# An antibody Fv against a cyanobacterial NfeD-like domain

The site on this cyanobacterial NfeD-like C-terminal domain-containing protein posed a mixed chemical problem. Its strands and loops carried arginines alongside aromatic and aliphatic side chains, so a binder had to cover greasy surface without stranding a charge.

Target sequence: MTNTLATPKRITLFDHPGIAEVVRVISSTERGRVKFKASFWPARFYHPSQSDDCVLPTEQVTVVGIDGITLLVMPIHASAQIA

Starting Fv: VH: QVQLVQSGAEVKKPGSSVKVSCKASGGTYGNYILGWVRQAPGQGLEWVGSVIFVFGKPNYARKFQGRVTITADKSSNIAYMELTSLRFEDTAVYYCARLAEYDSDDDDYYDRLFIFVWGQGTTVTVSS VL: QSALTQPPSASGSPGQSVTISCTGTYNDIGDSDYLSWYQQHAGKVPKLMIFEVSKPASGVPDRFSGSKSGNTASLTVSGLQAEDEADYYCSSYVDSDQIFVFGGGTKLTVL

Predicted structure:
Amino acid sequence: MTNTLATPKRITLFDHPGIAEVVRVISSTERGRVKFKASFWPARFYHPSQSDDCVLPTEQVTVVGIDGITLLVMPIHASAQIA
Amino acid sequence: QVQLVQSGAEVKKPGSSVKVSCKASGGTYGNYILGWVRQAPGQGLEWVGSVIFVFGKPNYARKFQGRVTITADKSSNIAYMELTSLRFEDTAVYYCARLAEYDSDDDDYYDRLFIFVWGQGTTVTVSS
Amino acid sequence: QSALTQPPSASGSPGQSVTISCTGTYNDIGDSDYLSWYQQHAGKVPKLMIFEVSKPASGVPDRFSGSKSGNTASLTVSGLQAEDEADYYCSSYVDSDQIFVFGGGTKLTVL
Repeated sequence: MTNTLATPKRITLFDHPGIAEVVRVISSTERGRVKFKASFWPARFYHPSQSDDCVLPTEQVTVVGIDGITLLVMPIHASAQIA
Repeated sequence: QVQLVQSGAEVKKPGSSVKVSCKASGGTYGNYILGWVRQAPGQGLEWVGSVIFVFGKPNYARKFQGRVTITADKSSNIAYMELTSLRFEDTAVYYCARLAEYDSDDDDYYDRLFIFVWGQGTTVTVSS
Repeated sequence: QSALTQPPSASGSPGQSVTISCTGTYNDIGDSDYLSWYQQHAGKVPKLMIFEVSKPASGVPDRFSGSKSGNTASLTVSGLQAEDEADYYCSSYVDSDQIFVFGGGTKLTVL
């Protein structure tokens, strides 16, 4: 496991990212909500920097980690290169 | 629904350890957060810590850091709270509680950070 | 020390309304939508009454209502009945510390 970036102490990154369905819009400035592992979770982008990107309800995201109870997600397109 | 069934009462000596179990039944195995709350005699409710069941990821209140270990066994649907170096002031009823709720009927999905199911409580008495 | 401050007691006559306050910091209450209220009768386990500040839990009568203004949350019990006599606790998820906290509790007496 290589961690070349300083992970904030409360963030846990998952070894095997999962897939979640968006149920409330996720934007660079606001947390949304996803369905993941048969339950609903608050979710925000792991890298919220890039612009006005958002992911709409019914779309999918990659779940890459967790910060407290908030899932850290990436757009499916951005994460497809990792598999 | 969901029921939380805890292990029986314990009488322990100072300096020893106790391990309380909490089995969830009648609910979905999933992501729910299983919390531990205690109540000393005649006192209010106090948060001990939690585990995100599906991930086995614990989170402890600062007061208990270093003395508490909270774990989850996904295969048996049981969570555990172990408290070490027991003191007289650890005498309390210890409740397990389920925080996150899976509910597909809600048109407006909000973050579910509340305790909707409580276990029956486990009395731990620390006495010499 | 509880992070949330509640009055230790409150009282009202049958049919009246009583409001129980729960005060914290901006981080504890003002910035949090994860505030809930629990009822505990003597010798019983607590029961969820209100979640997400103002939403009633399943089976909770409409006479129980919650609200928040600034750093103070309130539980209002209207049309008081004898069975409302219990201890009431507020609780919040404190995002900055990633923990749950409870108020000290309020003993409600129905006169």

All structures and binding changes here were computed, and none was measured. HC and LC mark the binder's heavy and light chains, numbered sequentially along each chain. Each mutant was compared with the baseline, the best design up to that point. The starting Fv had no reliable predicted pose.

## HC Y109→H/Y110→E

The predicted consequence of HC Y109→H/Y110→E was essentially unchanged binding. Two CDR-H3 tyrosines became smaller polar residues, one of them acidic. Neither version docked convincingly, so there were no contacts to compare, and the starting Fv remained the baseline.

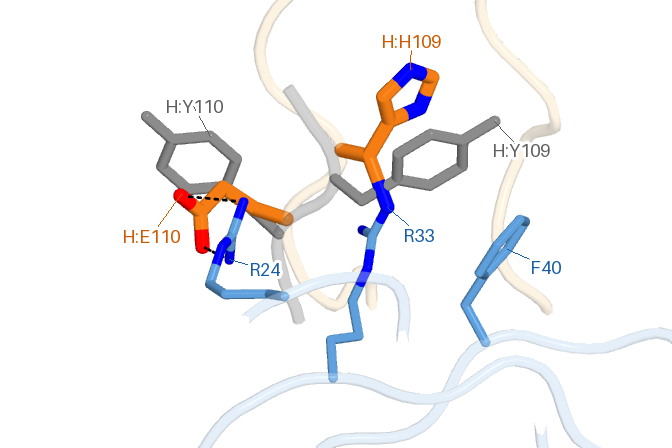
HC Y109→H/Y110→E with target R24, R33 and F40; in close-ups, old side chains are gray, new ones orange and target residues blue. In every panel, a dashed line is a polar contact in that particular model; the text counts only contacts that most of the models share.

## HC V54→I/Y102→I

When introduced into this binder, HC V54→I/Y102→I had little effect on predicted binding. One swap added a carbon in CDR-H2, and the other traded a CDR-H3 ring for a branched chain. The pose stayed unresolved, and neither was kept.

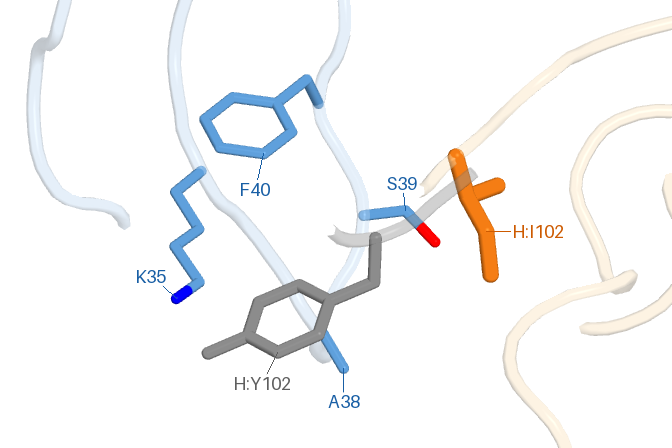
HC Y102→I with target K35, A38, S39 and F40.

## HC D103→Q/Y110→F

For HC D103→Q/Y110→F, the model returned about the same binding. Removing a charge and a hydroxyl from CDR-H3 still gave no dependable complex, so the tie said little about either position. The baseline stood.

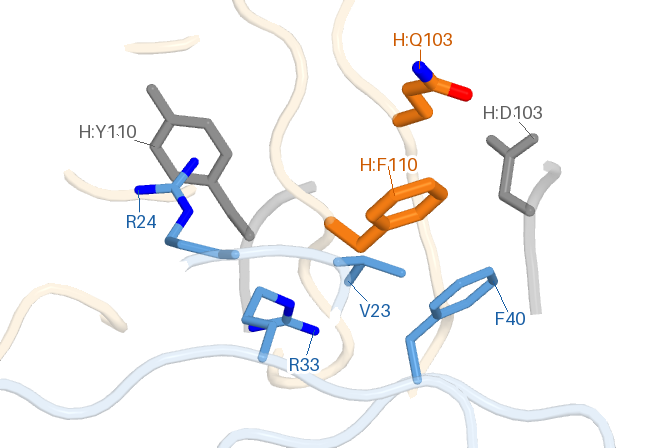
HC D103→Q/Y110→F with target V23, R24, R33 and F40.

## HC N31→P/P58→I/E101→I and LC D31→Y

The computed verdict on HC N31→P/P58→I/E101→I with LC D31→Y was beneficial, and this mutant became the baseline. A defined pose appeared, with HC P31 in CDR-H1 resting against target S39 and W41, and HC I101 in CDR-H3 also meeting W41. HC I58 and LC Y31 made no lasting contact.

A tryptophan's broad ring plausibly suited proline and isoleucine better than an amide and a carboxylate, although the four swaps could not be separated.

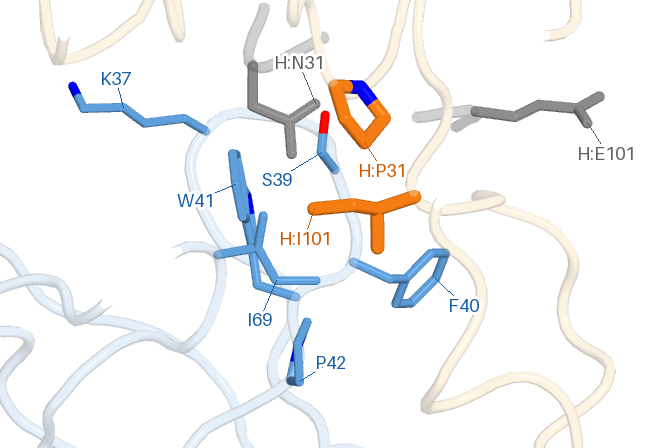
HC N31→P/E101→I with target K37, S39, F40, W41, P42 and I69.

## HC S104→L/D108→Y and LC D95→N/S96→R

With HC S104→L/D108→Y and LC D95→N/S96→R, predicted binding was diminished, and the mutant was dropped. The HC S104 backbone had hydrogen-bonded to target R33, while HC D108 grazed R24. In CDR-L3, LC D95 had held target R10 by a salt bridge and a backbone hydrogen bond, and LC S96 brushed the same arginine.

No reliable pose survived. Removing two acids and adding a cation probably sat badly with these arginines.

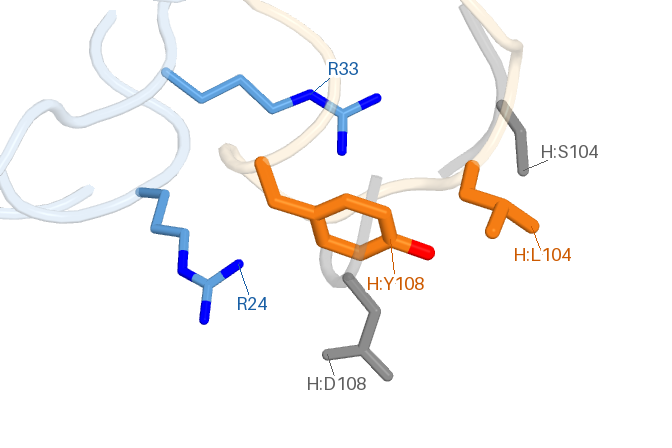
HC S104→L/D108→Y with target R24 and R33, the mutant laid onto the earlier pose.

## HC F53→I and LC S32→I

The expected consequence of HC F53→I with LC S32→I was stronger binding, and both swaps were carried forward. Neither position, in CDR-H2 and CDR-L1 respectively, touched the target consistently before or after, and HC I101 actually lost its contact with target W41. The contacts did not explain the gain.

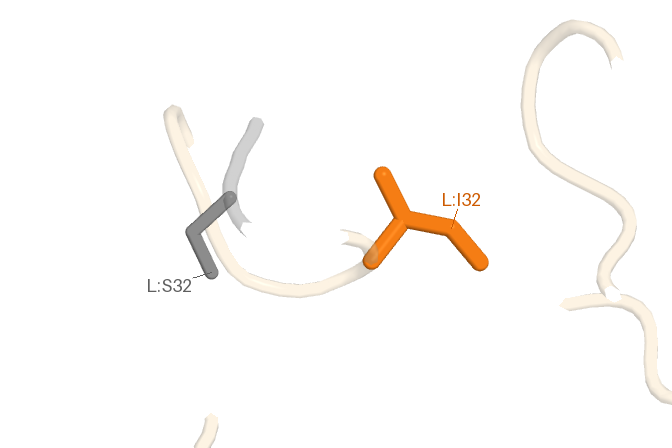
LC S32→I, the old binder laid onto the new pose, with no target residue close enough to draw.

## HC D105→Y and LC Y93→I

Introducing HC D105→Y with LC Y93→I impaired predicted binding, so the baseline held. HC D105 had formed a salt bridge with target R33, and LC Y93 in CDR-L3 had lain against the target loop at G68 and I69. The pose moved, and neither replacement found a steady partner. Either loss could have mattered, though a ring may cover a glycine-containing loop better than a branched chain does.

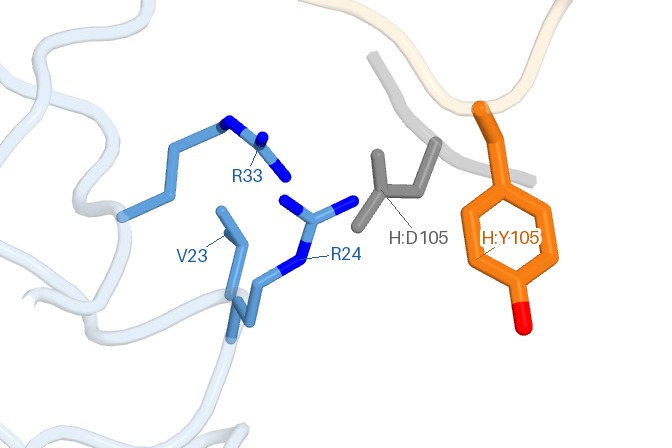
HC D105→Y with target V23, R24 and R33.

## HC I52→L and LC Y93→S

For HC I52→L with LC Y93→S, the model gave greatly impaired binding, and the mutant was discarded. HC I52 in CDR-H2 had leaned on target W41, and LC Y93 on G68 and I69. The complex was no longer well defined. Leucine kept the greasiness but moved the branch point, while serine removed the ring altogether, so two packing surfaces may have been disturbed at once.

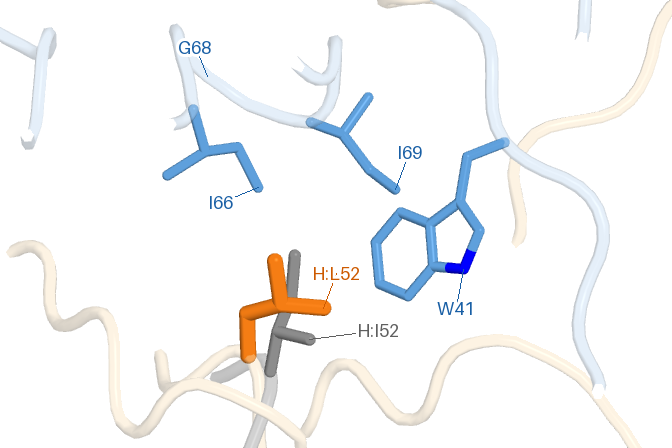
HC I52→L with target W41, I66, G68 and I69.

## HC S104→T and LC D28→G/Y93→G/D95→S

HC S104→T with LC D28→G/Y93→G/D95→S was computed to be strongly detrimental and was not kept. In this baseline, HC S104 touched target F40, LC D95 bridged both R10 and R31, and LC D28 had no regular partner. The mutant lacked a reliable pose. Stripping CDR-L3 of both its acid at LC 95 and its ring over target G68 and I69 seemed a likely cause.

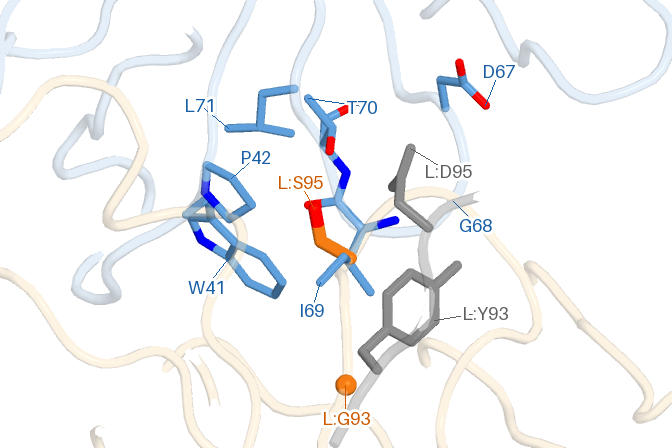
LC Y93→G/D95→S with target W41, P42, D67, G68, I69, T70 and L71, the mutant laid onto the earlier pose.

## HC S104→T and LC D95→V

Predicted binding was sharply diminished by HC S104→T with LC D95→V, and the baseline stayed. Docking became uncertain even with LC Y93 intact. Valine could not pair with target R10 and R31 as aspartate had. However, this mutant shared HC S104→T with the previous one, so an extra methyl beside target F40 remained a possible culprit.

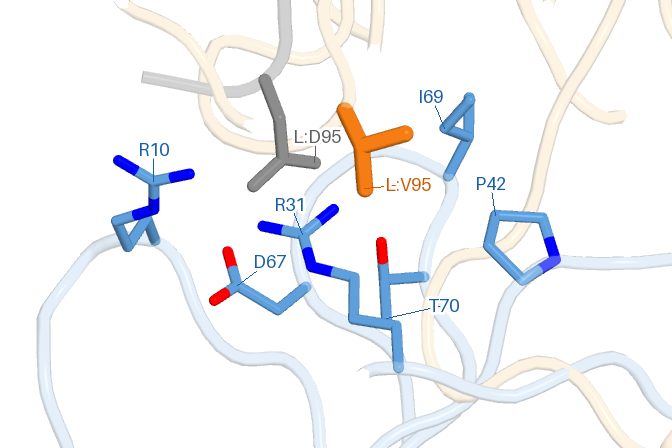
LC D95→V with target R10, R31, P42, D67, I69 and T70, the mutant laid onto the earlier pose.

## LC D28→N/S96→P

The modelled consequence of LC D28→N/S96→P was much weaker binding, and both swaps were dropped. LC D28 in CDR-L1 had made no steady contact, whereas the LC S96 backbone had hydrogen-bonded to target R10. No dependable pose remained. Proline restricts the backbone and may have bent CDR-L3 away from that arginine.

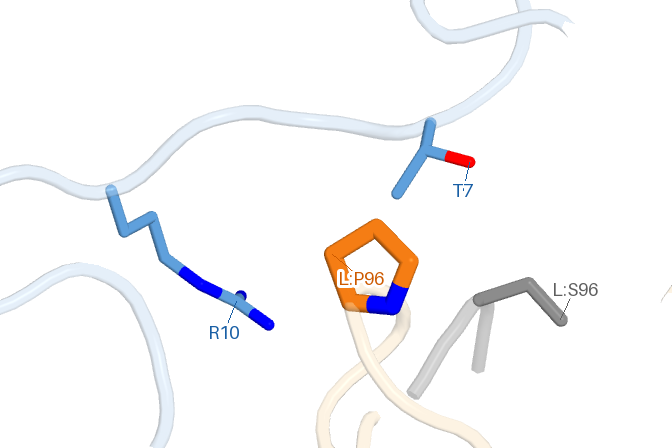
LC S96→P with target T7 and R10.

## HC F55→M and LC D95→E

Once introduced, HC F55→M with LC D95→E severely impaired predicted binding and was set aside. HC F55 in CDR-H2 had nestled among target F14, F36, K37, W41, I66 and L71, a largely hydrophobic pocket. Methionine offered a flexible chain in place of a flat ring, and glutamate held the charge meant for target R10 and R31 one carbon farther out. The pose dissolved, suggesting that shape mattered at one or both positions.

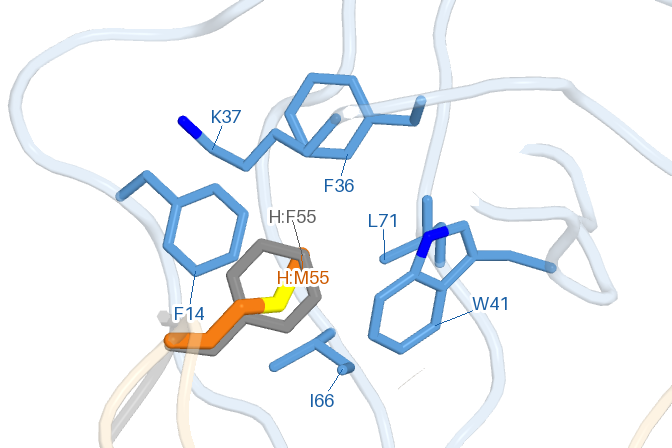
HC F55→M with target F14, F36, K37, W41, I66 and L71.

## HC P31→N/K57→Y/I101→E and LC I29→V

For HC P31→N/K57→Y/I101→E with LC I29→V, the model returned far poorer binding, leaving the baseline in place. HC P31 had contacted target K37, A38 and S39, HC K57 had lain along I66, and HC I101 had covered P42 and I69. LC I29 had no steady contact.

Two swaps restored starting residues, and the mutant, like the starting Fv, had no settled pose. A glutamate against proline and isoleucine would probably have been costly to bury.

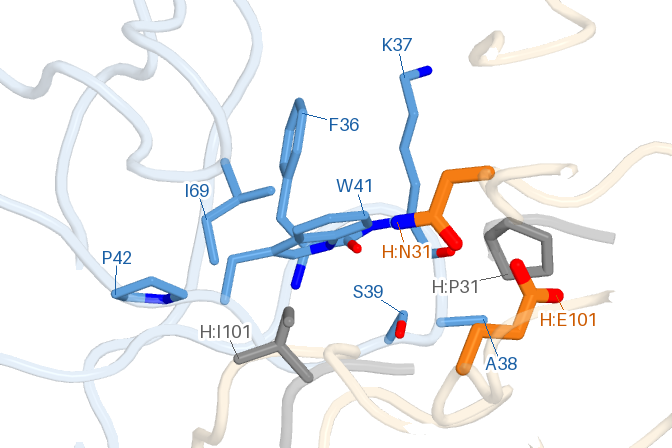
HC P31→N/I101→E with target F36, K37, A38, S39, W41, P42 and I69, the mutant laid onto the earlier pose.

## HC F55→Y/S104→A and LC E52→D/S96→L

The computed verdict on HC F55→Y/S104→A with LC E52→D/S96→L was heavily detrimental, and nothing was carried forward. Tyrosine added a hydroxyl to the ring that had filled the greasy pocket, and aspartate shortened the CDR-L2 acid that had reached target R33. The two serines had met target F40 and R10. With no trustworthy pose left, the blame could not be assigned.

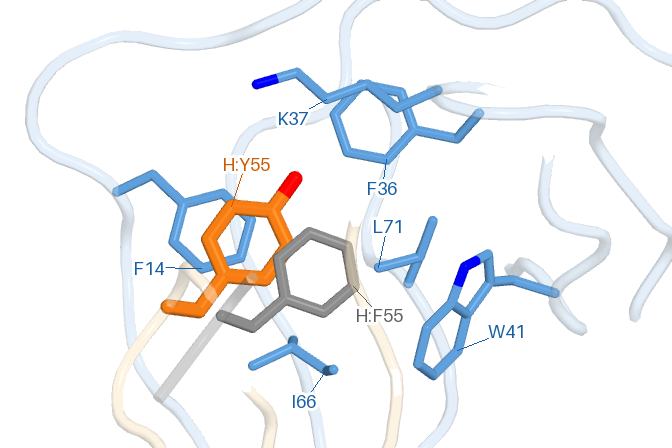
HC F55→Y with target F14, F36, K37, W41, I66 and L71.

## HC D105→F and LC Y34→T

Predicted binding was largely unaffected by HC D105→F with LC Y34→T, and the baseline was retained. HC F105 gave up the salt bridge to target R33. LC Y34 in CDR-L1 had hydrogen-bonded to target R31 and pressed on I69, whereas threonine only grazed I69.

Meanwhile, HC I101 regained target W41 and LC Y93 gained a hydrogen bond to the I69 backbone, perhaps compensating. The HC D105 bridge thus looked dispensable, which cast more suspicion on LC Y93→I in the earlier pair.

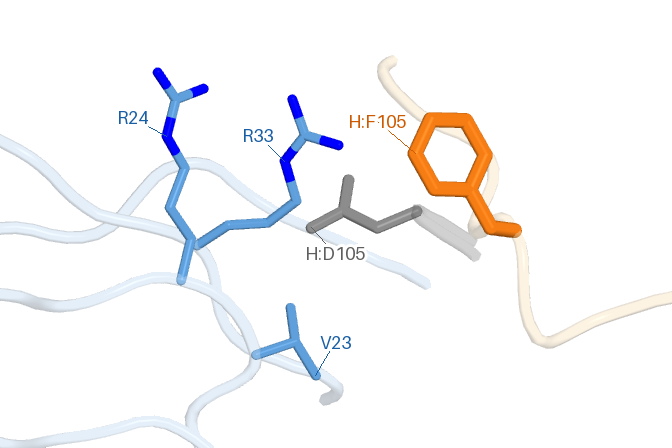
HC D105→F with target V23, R24 and R33.

## HC P31→N/F55→L/I101→E and LC Q98→E

The predicted consequence of HC P31→N/F55→L/I101→E with LC Q98→E was much weaker binding, and the mutant was dropped. It repeated the two polar reversions, shrank the pocket residue and lost the pose. LC Q98 in CDR-L3 had touched target R10 and G68 and hydrogen-bonded to D67. Glutamate there would have faced another acid, one of several plausible liabilities.

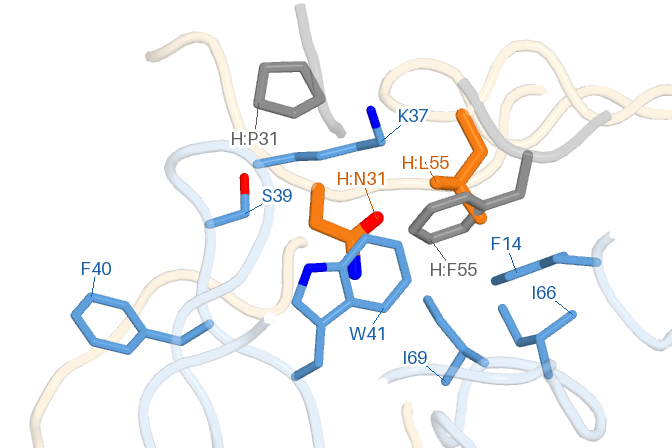
HC P31→N/F55→L with target F14, K37, S39, F40, W41, I66 and I69.

## HC Y32→L and LC G30→R

Introducing HC Y32→L with LC G30→R greatly improved predicted binding, making this the new baseline. HC Y32 in CDR-H1 had only skimmed target S39, and neither LC G30 in CDR-L1 nor either new residue made steady contact.

The pose shifted, however. HC Y29 now lay against target F40 and formed a backbone-to-backbone hydrogen bond with it, while HC D103 gained a salt bridge to R24. The benefit was probably indirect, and could not be credited to either swap alone.

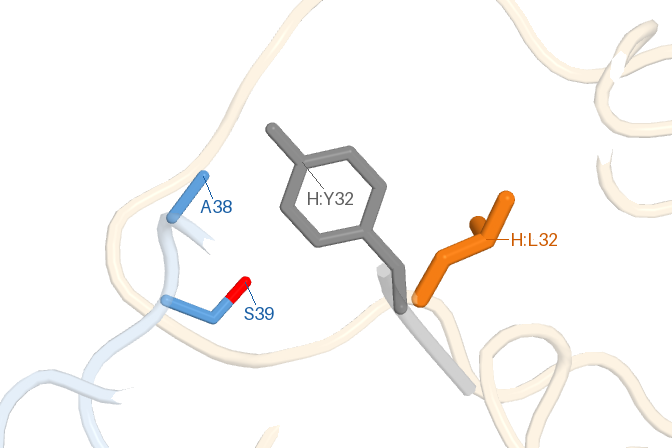
HC Y32→L with target A38 and S39.

## HC Y29→F/D111→W

For HC Y29→F/D111→W, the model gave far worse binding, and the baseline stood. HC Y29 had hydrogen-bonded to target R33 and packed against R33 and F40, but phenylalanine kept no steady contact. HC D111 in CDR-H3 had bridged target R10 and R31, touched I69, and hydrogen-bonded to T70 and the I69 backbone. Tryptophan merely brushed R31.

As the pose moved, HC D103 lost target R24 and HC Y110 lost its backbone bond to R31, while HC K57 picked up T12. Both swaps removed polar groups with specific partners, which probably undid the wider network.

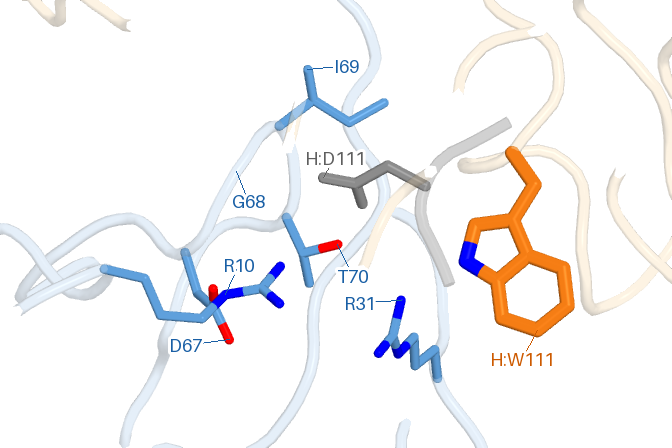
HC D111→W with target R10, R31, D67, G68, I69 and T70.

## The final design

The best design combined HC N31→P/Y32→L/F53→I/P58→I/E101→I with LC G30→R/D31→Y/S32→I. It had a confidently modelled interface and far better predicted binding than the starting Fv.

Final Fv: VH: QVQLVQSGAEVKKPGSSVKVSCKASGGTYGPLILGWVRQAPGQGLEWVGSVIIVFGKINYARKFQGRVTITADKSSNIAYMELTSLRFEDTAVYYCARLAIYDSDDDDYYDRLFIFVWGQGTTVTVSS VL: QSALTQPPSASGSPGQSVTISCTGTYNDIRYIDYLSWYQQHAGKVPKLMIFEVSKPASGVPDRFSGSKSGNTASLTVSGLQAEDEADYYCSSYVDSDQIFVFGGGTKLTVL

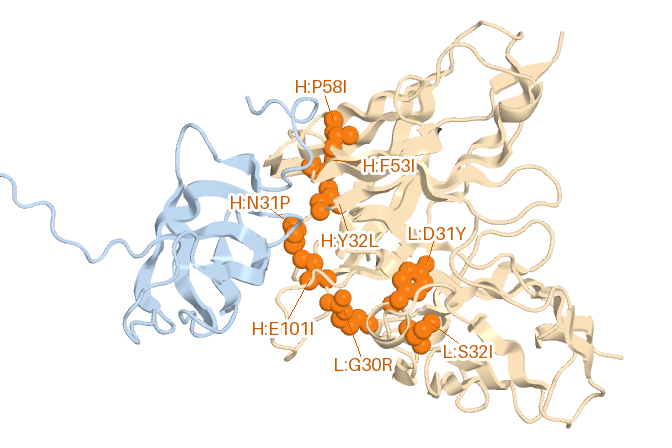
The final complex, with the target pale blue, the binder pale orange and side chains that differ from the start as orange spheres.

## What this target wants

The predictions favored nonpolar cover around target W41, supplied by HC P31, I52, V54 and F55, with phenylalanine at HC 55 filling the pocket. HC I101 and L113 extended that cover over target I69, and HC K57 lay along I66.

At the arginines, they favored well-placed aspartates: HC D111 between target R10 and R31, LC D95 at R10, and HC D103 between R24 and R33. Tyrosines offered both packing and hydrogen bonds, with HC Y29 at target R33 and F40, and HC Y109 at T29, R31 and R44.

The changes to avoid were the polar reversions at HC 31 and 101, replacement of HC F55 or LC D95 even by similar residues, and the paired loss of HC Y29 and D111. Mutants that replaced LC Y93 also fared poorly, although it made no steady contact in the final pose. Every swap came with others, so these preferences remained inferences. Positions outside the interface also deserved attention, since the predictions twice favored swaps whose new side chains had no steady hold on the target.